# Side-chain edits to a minibinder against a bacterial PilT domain protein

The starting design is a helical minibinder of 67 residues with no well-defined position on its target, a bacterial PilT protein domain protein. All structures and binding outcomes described here are computed predictions, not measurements.

Target sequence: MKYLVDTHILLWSFIEPEQLSKNVKIILLDENNDIYYSPINLWEISIKYSLKKLDLKGLKPEEFFEELDNSYYLCKEINNPDIITNYHLPLHHKDPFDRFLVWEAIRNDFVLITVDGSINEYKNDGLRTVN

Starting design: MSVTELVRRALRELEAGEDPAEVLFYVITRLPRDSELYRYFMAYLKGEISLEELAELVREYERRARQ

The two are predicted to dock like this:
């Protein structure tokens, strides 16, 4: 199964794994699952770090990325259609980082791992989520 | 924390009787899937090797990495 992580799930898997549900930990440990992150996750981390709204427990964003790059996570390549067609996604949710991840999951058949219940309205648009 | 420190911590916690699922989570997710260490820890999680066998494989890996 292909999974895409939101930024909270990605950060928690490295820094605060106790915040992850048992179901998410099982998914992340199953060798038959392919676990992806998006460059949009990295952009969100960088922005929130510069705004002092993100605690990386003493790591700089580059140090966090080095750990991620050496891990088992796969990077989902961003392609231009995934970006430019985002306008098809209904405006239930306005956060551009979340809108990108939701649309990418729909278009590319990912199950989105997320704790954000506000995106459940997108299930009618083909979104699949777990937590 | 370096991979070496992470792996040694994981072995100490397993030997002390800590919950294998919790200990293995933080080590397995930080290892490339094509690495020897990933395969060793995954084999232990699946019950294919013992903790003693895992420790020996890790010790041998660390010796080769120093050369």
């Amino acid at each position: 199964m292909k999974y895409l992580v939101d930024t909270h799930i990605l950060l928690w898997s490295f820094i605060e794994p106790e915040q992850l549900s048992k179901n998410v930990k099982i998914i992340l440990l199953d060798e038959n699952n392919d676990i992806y992150y998006s460059p949009i996750n990295l952009w969100e981390i960088s922005i929130k770090y510069s705004l002092k709204k993100l605690d990386l427990k003493g790591l700089k964003p580059e140090e966090f990325f080095e750990e991620l790059d050496n891990s088992y996570y796969l990077c989902k390549e961003i392609n231009n259609p995934d970006i430019i067609t985002n306008y098809h996604l209904p405006l239930h949710h306005k956060d551009p980082f979340d809108r990108f991840l939701v649309w990418e999951a729909i278009r590319n058949d990912f199950v989105l791992i997320t704790v954000d219940g506000s995106i459940n309205e997108y299930k009618n648009d083909g979104l699949r989520t777990v937590n | 924390m370096s991979v070496t420190e992470l792996v040694r911590r994981a072995l100490r916690e397993l030997e002390a009787g800590e919950d294998p699922a919790e200990v293995l989570f933080y080590v397995i997710t930080r290892l490339p899937r094509d690495s020897e260490l990933y395969r060793y820890f995954m084999a232990y999680l699946k019950g294919e090797i013992s903790l003693e066998e895992l420790a020996e494989l890790v010790r041998e890996y660390e010796r080769r990495a120093r050369q």

Each mutant is made from, and compared with, the best design so far, called the template. Edits always refer to the binder, and target residues are labelled as such.

(1) L24M, in helix 2, is expected to reduce affinity. Neither design can be placed reliably on the target, so contacts offer no explanation. L24 stays.

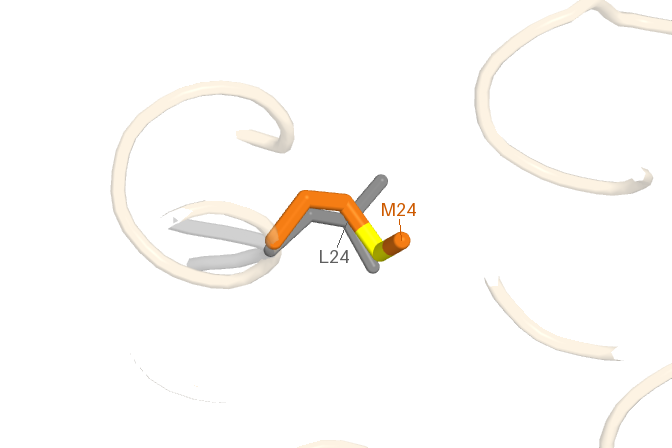
L24M, with the old side chain in gray and the new one in orange; target residues, blue in the close-ups, are too distant to appear here. In every panel, a dashed line is a polar contact in that particular model; some don't hold up in repeat predictions, and the text doesn't count them.

(2) With T29V in helix 2 and Y44R in helix 3, predicted affinity rises, and this mutant becomes the template. The binder now adopts a defined position, with V29 against target Y72, while R44 makes no lasting contact. Replacing threonine's hydroxyl with a methyl plausibly suits the aromatic ring, although the effects of the two edits cannot be separated.

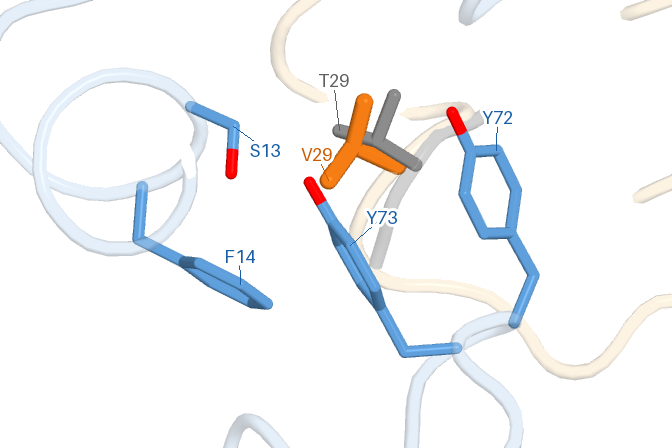
T29V beside target S13, F14, Y72 and Y73.

(3) F25M with V29L is strongly disfavored by the calculation. In the template, F25 lies among target S13, P17, L20, K25, L28 and L29, and V29 meets target Y72 one helical turn away. The mutant has no settled placement. A flexible methionine may fill this broad patch less well than a flat ring, but the longer side chain at position 29 could also be responsible.

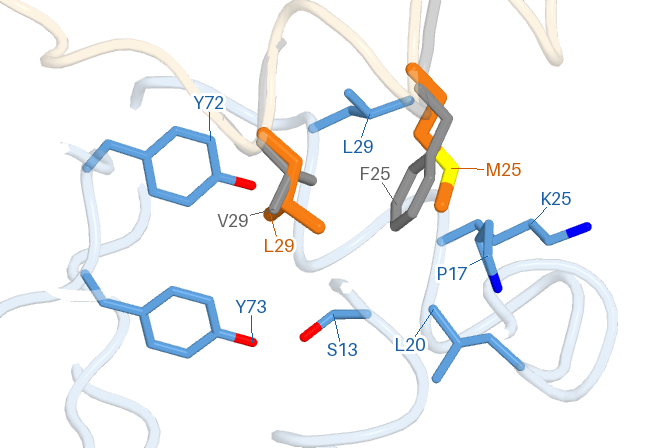
F25M and V29L with target S13, P17, L20, K25, L29, Y72 and Y73.

(4) L45K, in helix 3, is predicted to bind better and is carried forward. Leucine rests against target L29, whereas lysine donates a hydrogen bond to that residue's backbone. The new polar contact may outweigh the accompanying loss of a salt bridge between binder K46 and target E31.

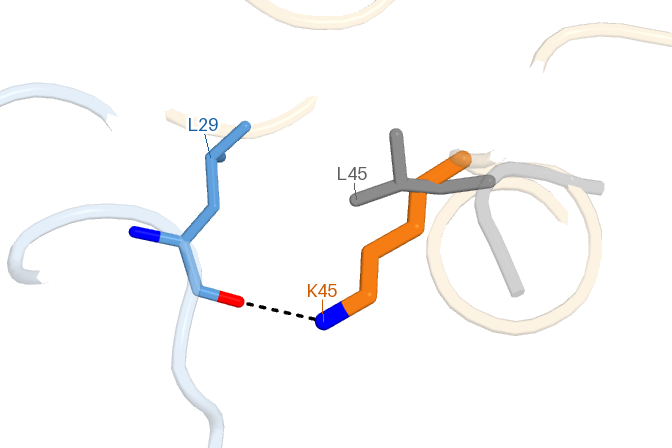
L45K next to target L29.

(5) M42R, also in helix 3, makes the modelled interaction much weaker. M42 lies against target E31, and although arginine could in principle pair with that glutamate, the binder loses its defined position. A bulky charged group may be hard to accommodate here, but there are no reliable new contacts to confirm this.

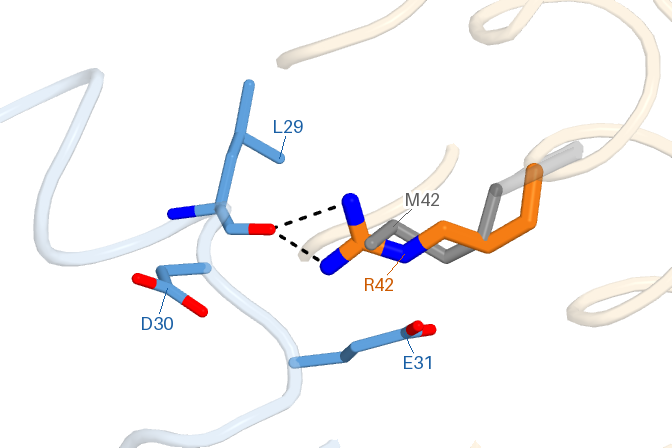
M42R near target L29, D30 and E31.

(6) With R30P, at the end of helix 2, predicted affinity falls sharply. R30 leans on target F14, hydrogen-bonds to its backbone and forms a salt bridge with target E67. Proline only grazes target F14, N70 and S71. The loss of both polar links, perhaps with some distortion of the helix, is the likely cause. Renewed contacts from binder K45 to target L29 and from binder K46 to target E31 do not compensate.

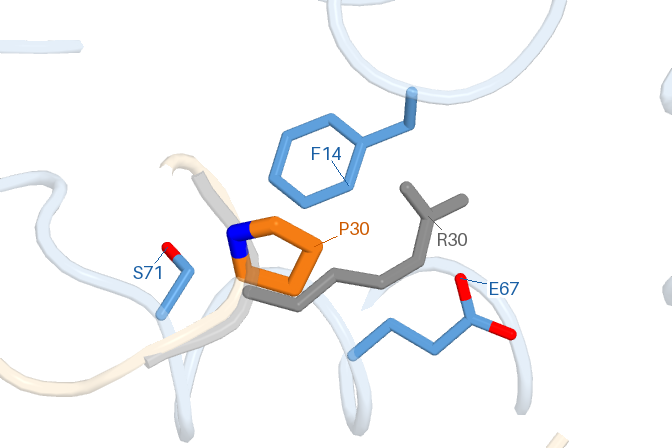
R30P with target F14, E67 and S71.

(7) The combination of F25V, R30W and R33F is predicted to bind far worse, and its placement is uncertain. It shrinks the side chain at position 25, removes the charge that pairs with target E67, and replaces loop residue R33, which hydrogen-bonds to the backbone of target E31 and N33 and lies against target Y72. Any of these losses could contribute.

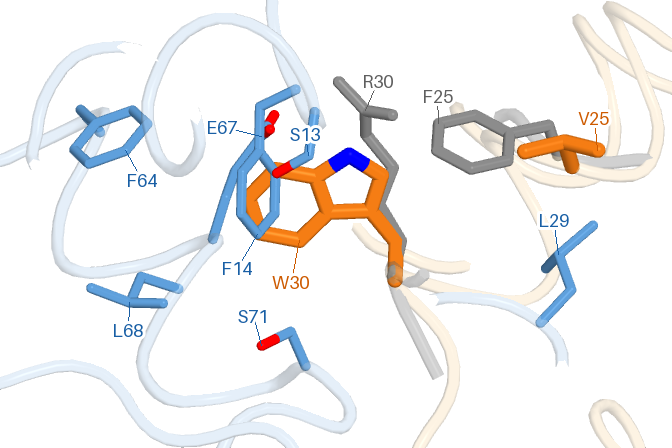
F25V and R30W, overlaid on the template's pose, with target S13, F14, L29, F64, E67, L68 and S71.

(8) I28L, in helix 2, is expected to enhance affinity and enters the template. Isoleucine touches target L29 and Y72, while leucine keeps only the first of these. The backbone hydrogen bond between binder V29 and target Y72 also disappears, so the contacts do not explain the gain. Leucine's greater preference for helices is one possible reason.

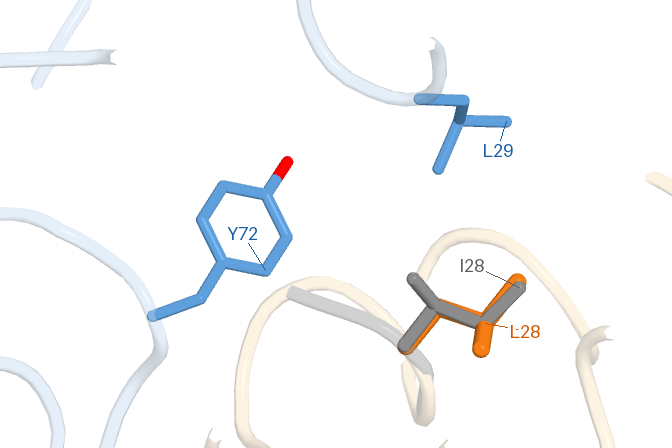
I28L beside target L29 and Y72.

(9) E15F, R33P and A55L together greatly reduce predicted affinity and leave the binder without a dependable position. E15 in helix 1 and A55 in helix 4 have no persistent target contacts, so suspicion falls on R33P: proline cannot donate the hydrogen bonds that arginine makes to target E31 and N33. The other edits might still disturb the binder's fold.

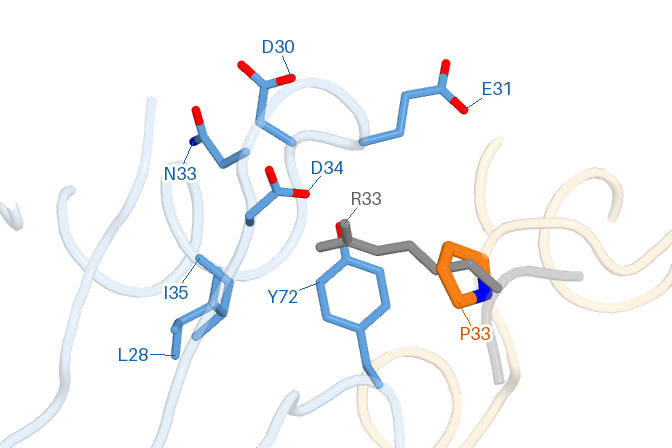
R33P with target L28, D30, E31, N33, D34, I35 and Y72.

(10) The calculation favors P20E, V29I and P32K together, and all three are kept. Position 20 has no stable target contact before or after. I29 retains valine's contacts with target S13 and Y72 and also reaches target Y73. Where P32 only meets target N70, K32 lies along target N70 and S71 and hydrogen-bonds to the backbone of target D69 and S71. Binder K45 also settles against target L29, and binder K46 regains its salt bridge with target E31. Fuller packing and added hydrogen bonds probably both help, though no edit is isolated.

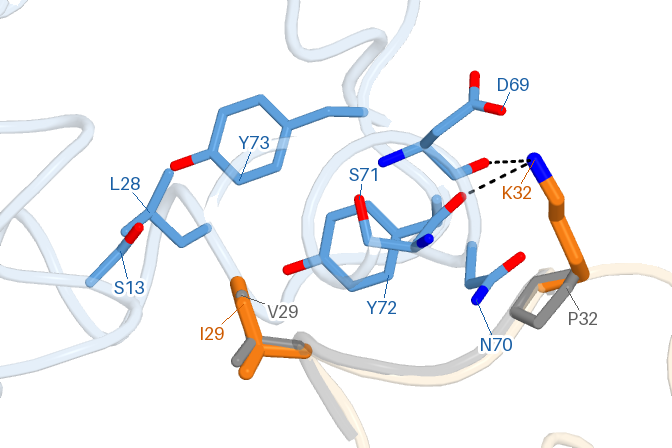
V29I and P32K with target S13, L28 and D69 through Y73.

(11) R30E is strongly disfavored by the calculation. Glutamate still touches target F14 but loses the hydrogen bond to its backbone, and it puts a negative charge beside target E67, formerly a salt-bridge partner. Binder F25 and I29 both lose contact with target S13. Together with R30P, this suggests that position 30 depends on arginine's charge and hydrogen bonding as well as its packing.

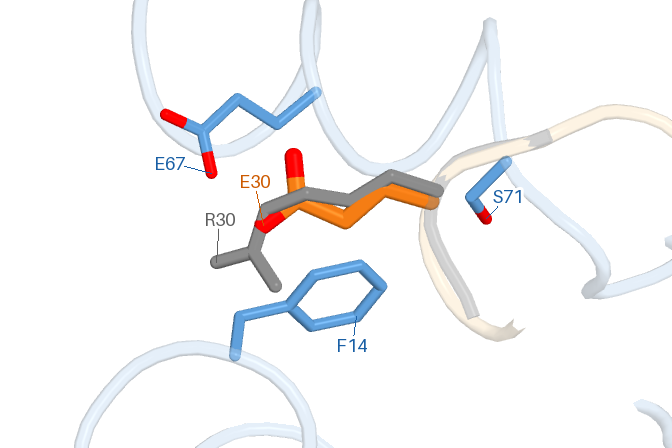
R30E with target F14, E67 and S71.

(12) The modelled interaction gets weaker with L28M and K32M. M28 only brushes target L29 and Y72. M32 makes glancing contact with target N70, S71 and Y72 and lacks lysine's hydrogen bonds. Binder R33 also stops resting against target E31, although binder I29 gains a backbone hydrogen bond with target Y72. Looser contact at either edited site could account for the decline.

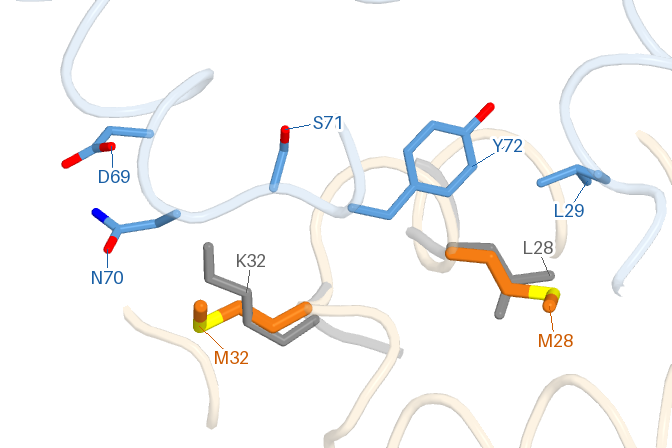
L28M and K32M near target L29 and D69 through Y72.

(13) L28F with R33K is expected to reduce affinity greatly. F28 still meets target L29, and K33 keeps arginine's contacts while adding a salt bridge with target D34. Binder I29 gains contact with target F14 and a backbone hydrogen bond with target Y72, and binder M42 reaches target E31. However, I29 leaves target Y73, and binder K32 no longer lies against target S71. This exchange hints at a shifted fit but does not readily explain so large a drop.

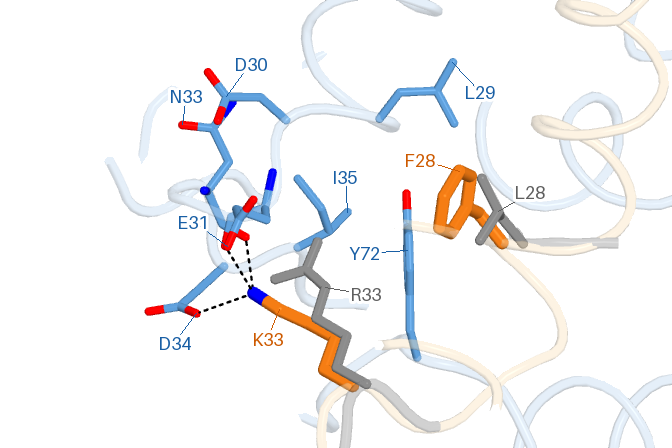
L28F and R33K with target L29, D30, E31, N33, D34, I35 and Y72.

(14) Pairing L28F with L31F makes predicted affinity fall steeply. F28 touches target L29 as leucine does, and position 31 keeps its main-chain hydrogen bond with target Y72. Binder I29 and K32 rearrange as in mutant 13, binder R33 loses its packing with target E31, and binder E22 gains a salt bridge with target K25. The recurring pattern suggests that a ring at position 28 displaces nearby residues, though F31 may add a cost of its own.

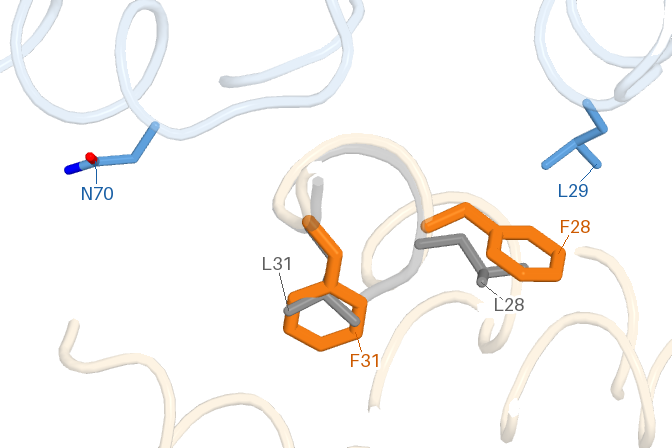
L28F and L31F with target L29 and N70.

(15) The mutant carrying L28F and R30H is predicted to bind much worse. F28 remains against target L29. The shorter, mostly neutral histidine touches target F14 but makes neither the hydrogen bond to its backbone nor the salt bridge with target E67. Binder E22 and I29 change as in mutant 14, while binder F25 leaves target S13 and binder K32 loses its hydrogen bond to target S71. Both edits are plausible causes, and L28F is never tested alone.

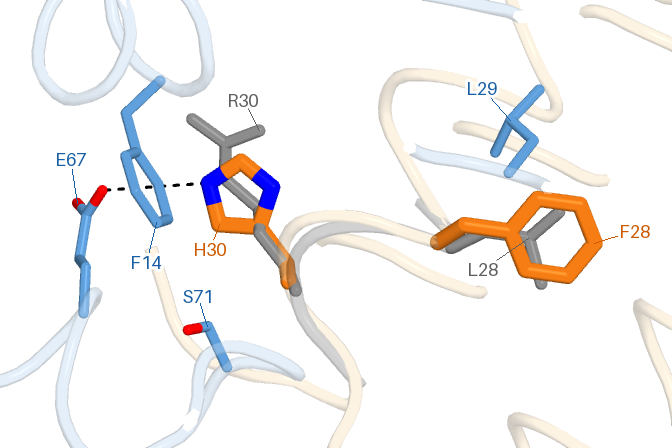
L28F and R30H with target F14, L29, E67 and S71.

(16) With I29K and R33K, the modelled interaction gets far weaker. K29 keeps isoleucine's partners, reaches target F14 and adds hydrogen bonds to the backbone of target S13 and Y72. K33 again preserves arginine's contacts and pairs with target D34, and binder M42 meets target E31. Packing is lost between binder K32 and target S71 and between binder Y38 and target Y72. Burying a charge among aromatic rings may cost more than the new bonds return, but R33K, shared with mutant 13, could also be responsible.

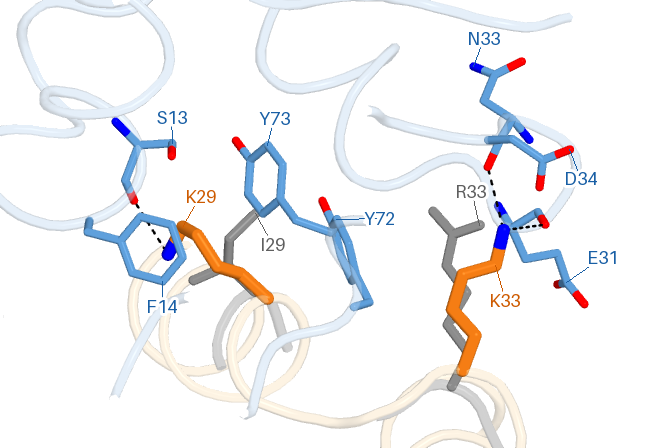
I29K and R33K with target S13, F14, E31, N33, D34, Y72 and Y73.

The best design overall is mutant 10, which differs from the start by P20E, I28L, T29I, P32K, Y44R and L45K. It has a well-defined modelled interface and is predicted to bind far better than the starting design.

Final design: MSVTELVRRALRELEAGEDEAEVLFYVLIRLKRDSELYRYFMARKKGEISLEELAELVREYERRARQ

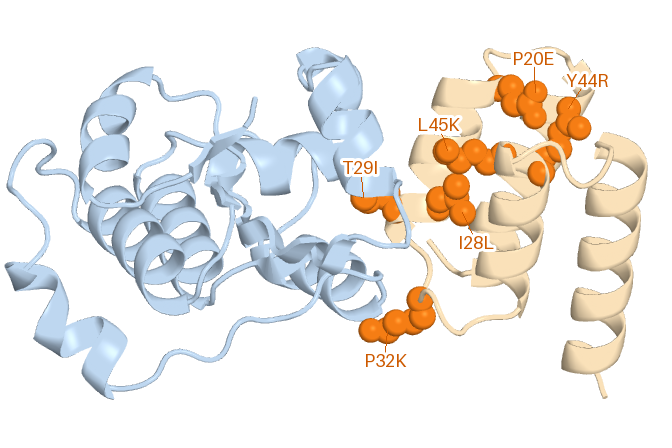
The final complex, with the target in pale blue, the binder in pale orange and side chains that differ from the start as orange spheres.

Against this target, the predictions favor a hydrophobic face on binder helix 2, followed by basic residues that reach the target's backbone. On that face, F25 covers a patch running from target S13 to L29, leucine at position 28 meets target L29, and a nonpolar, beta-branched residue at position 29, isoleucine in the best design, fits against target S13, Y72 and Y73. Arginine at position 30, which links target F14 and E67, has the clearest support from single edits. In the following loop, the main chain of L31 bonds to target Y72, K32 bonds to the backbone of target D69 and S71, and R33 to that of target E31 and N33. Helix 3 adds Y38 against target Y72, lysine at position 45 beside target L29, and K46 paired with target E31.

The predictions disfavor proline or glutamate at binder position 30, arginine at 42 and methionine at 24. With less certainty, because the edits come in combinations, they also argue against replacing F25, K32 or R33, against phenylalanine or methionine at 28, and against leucine or lysine at 29. Several mutants gain salt bridges or hydrogen bonds yet lose much predicted affinity, so preserving the fit of helix 2 and its loop appears to matter more than adding contacts.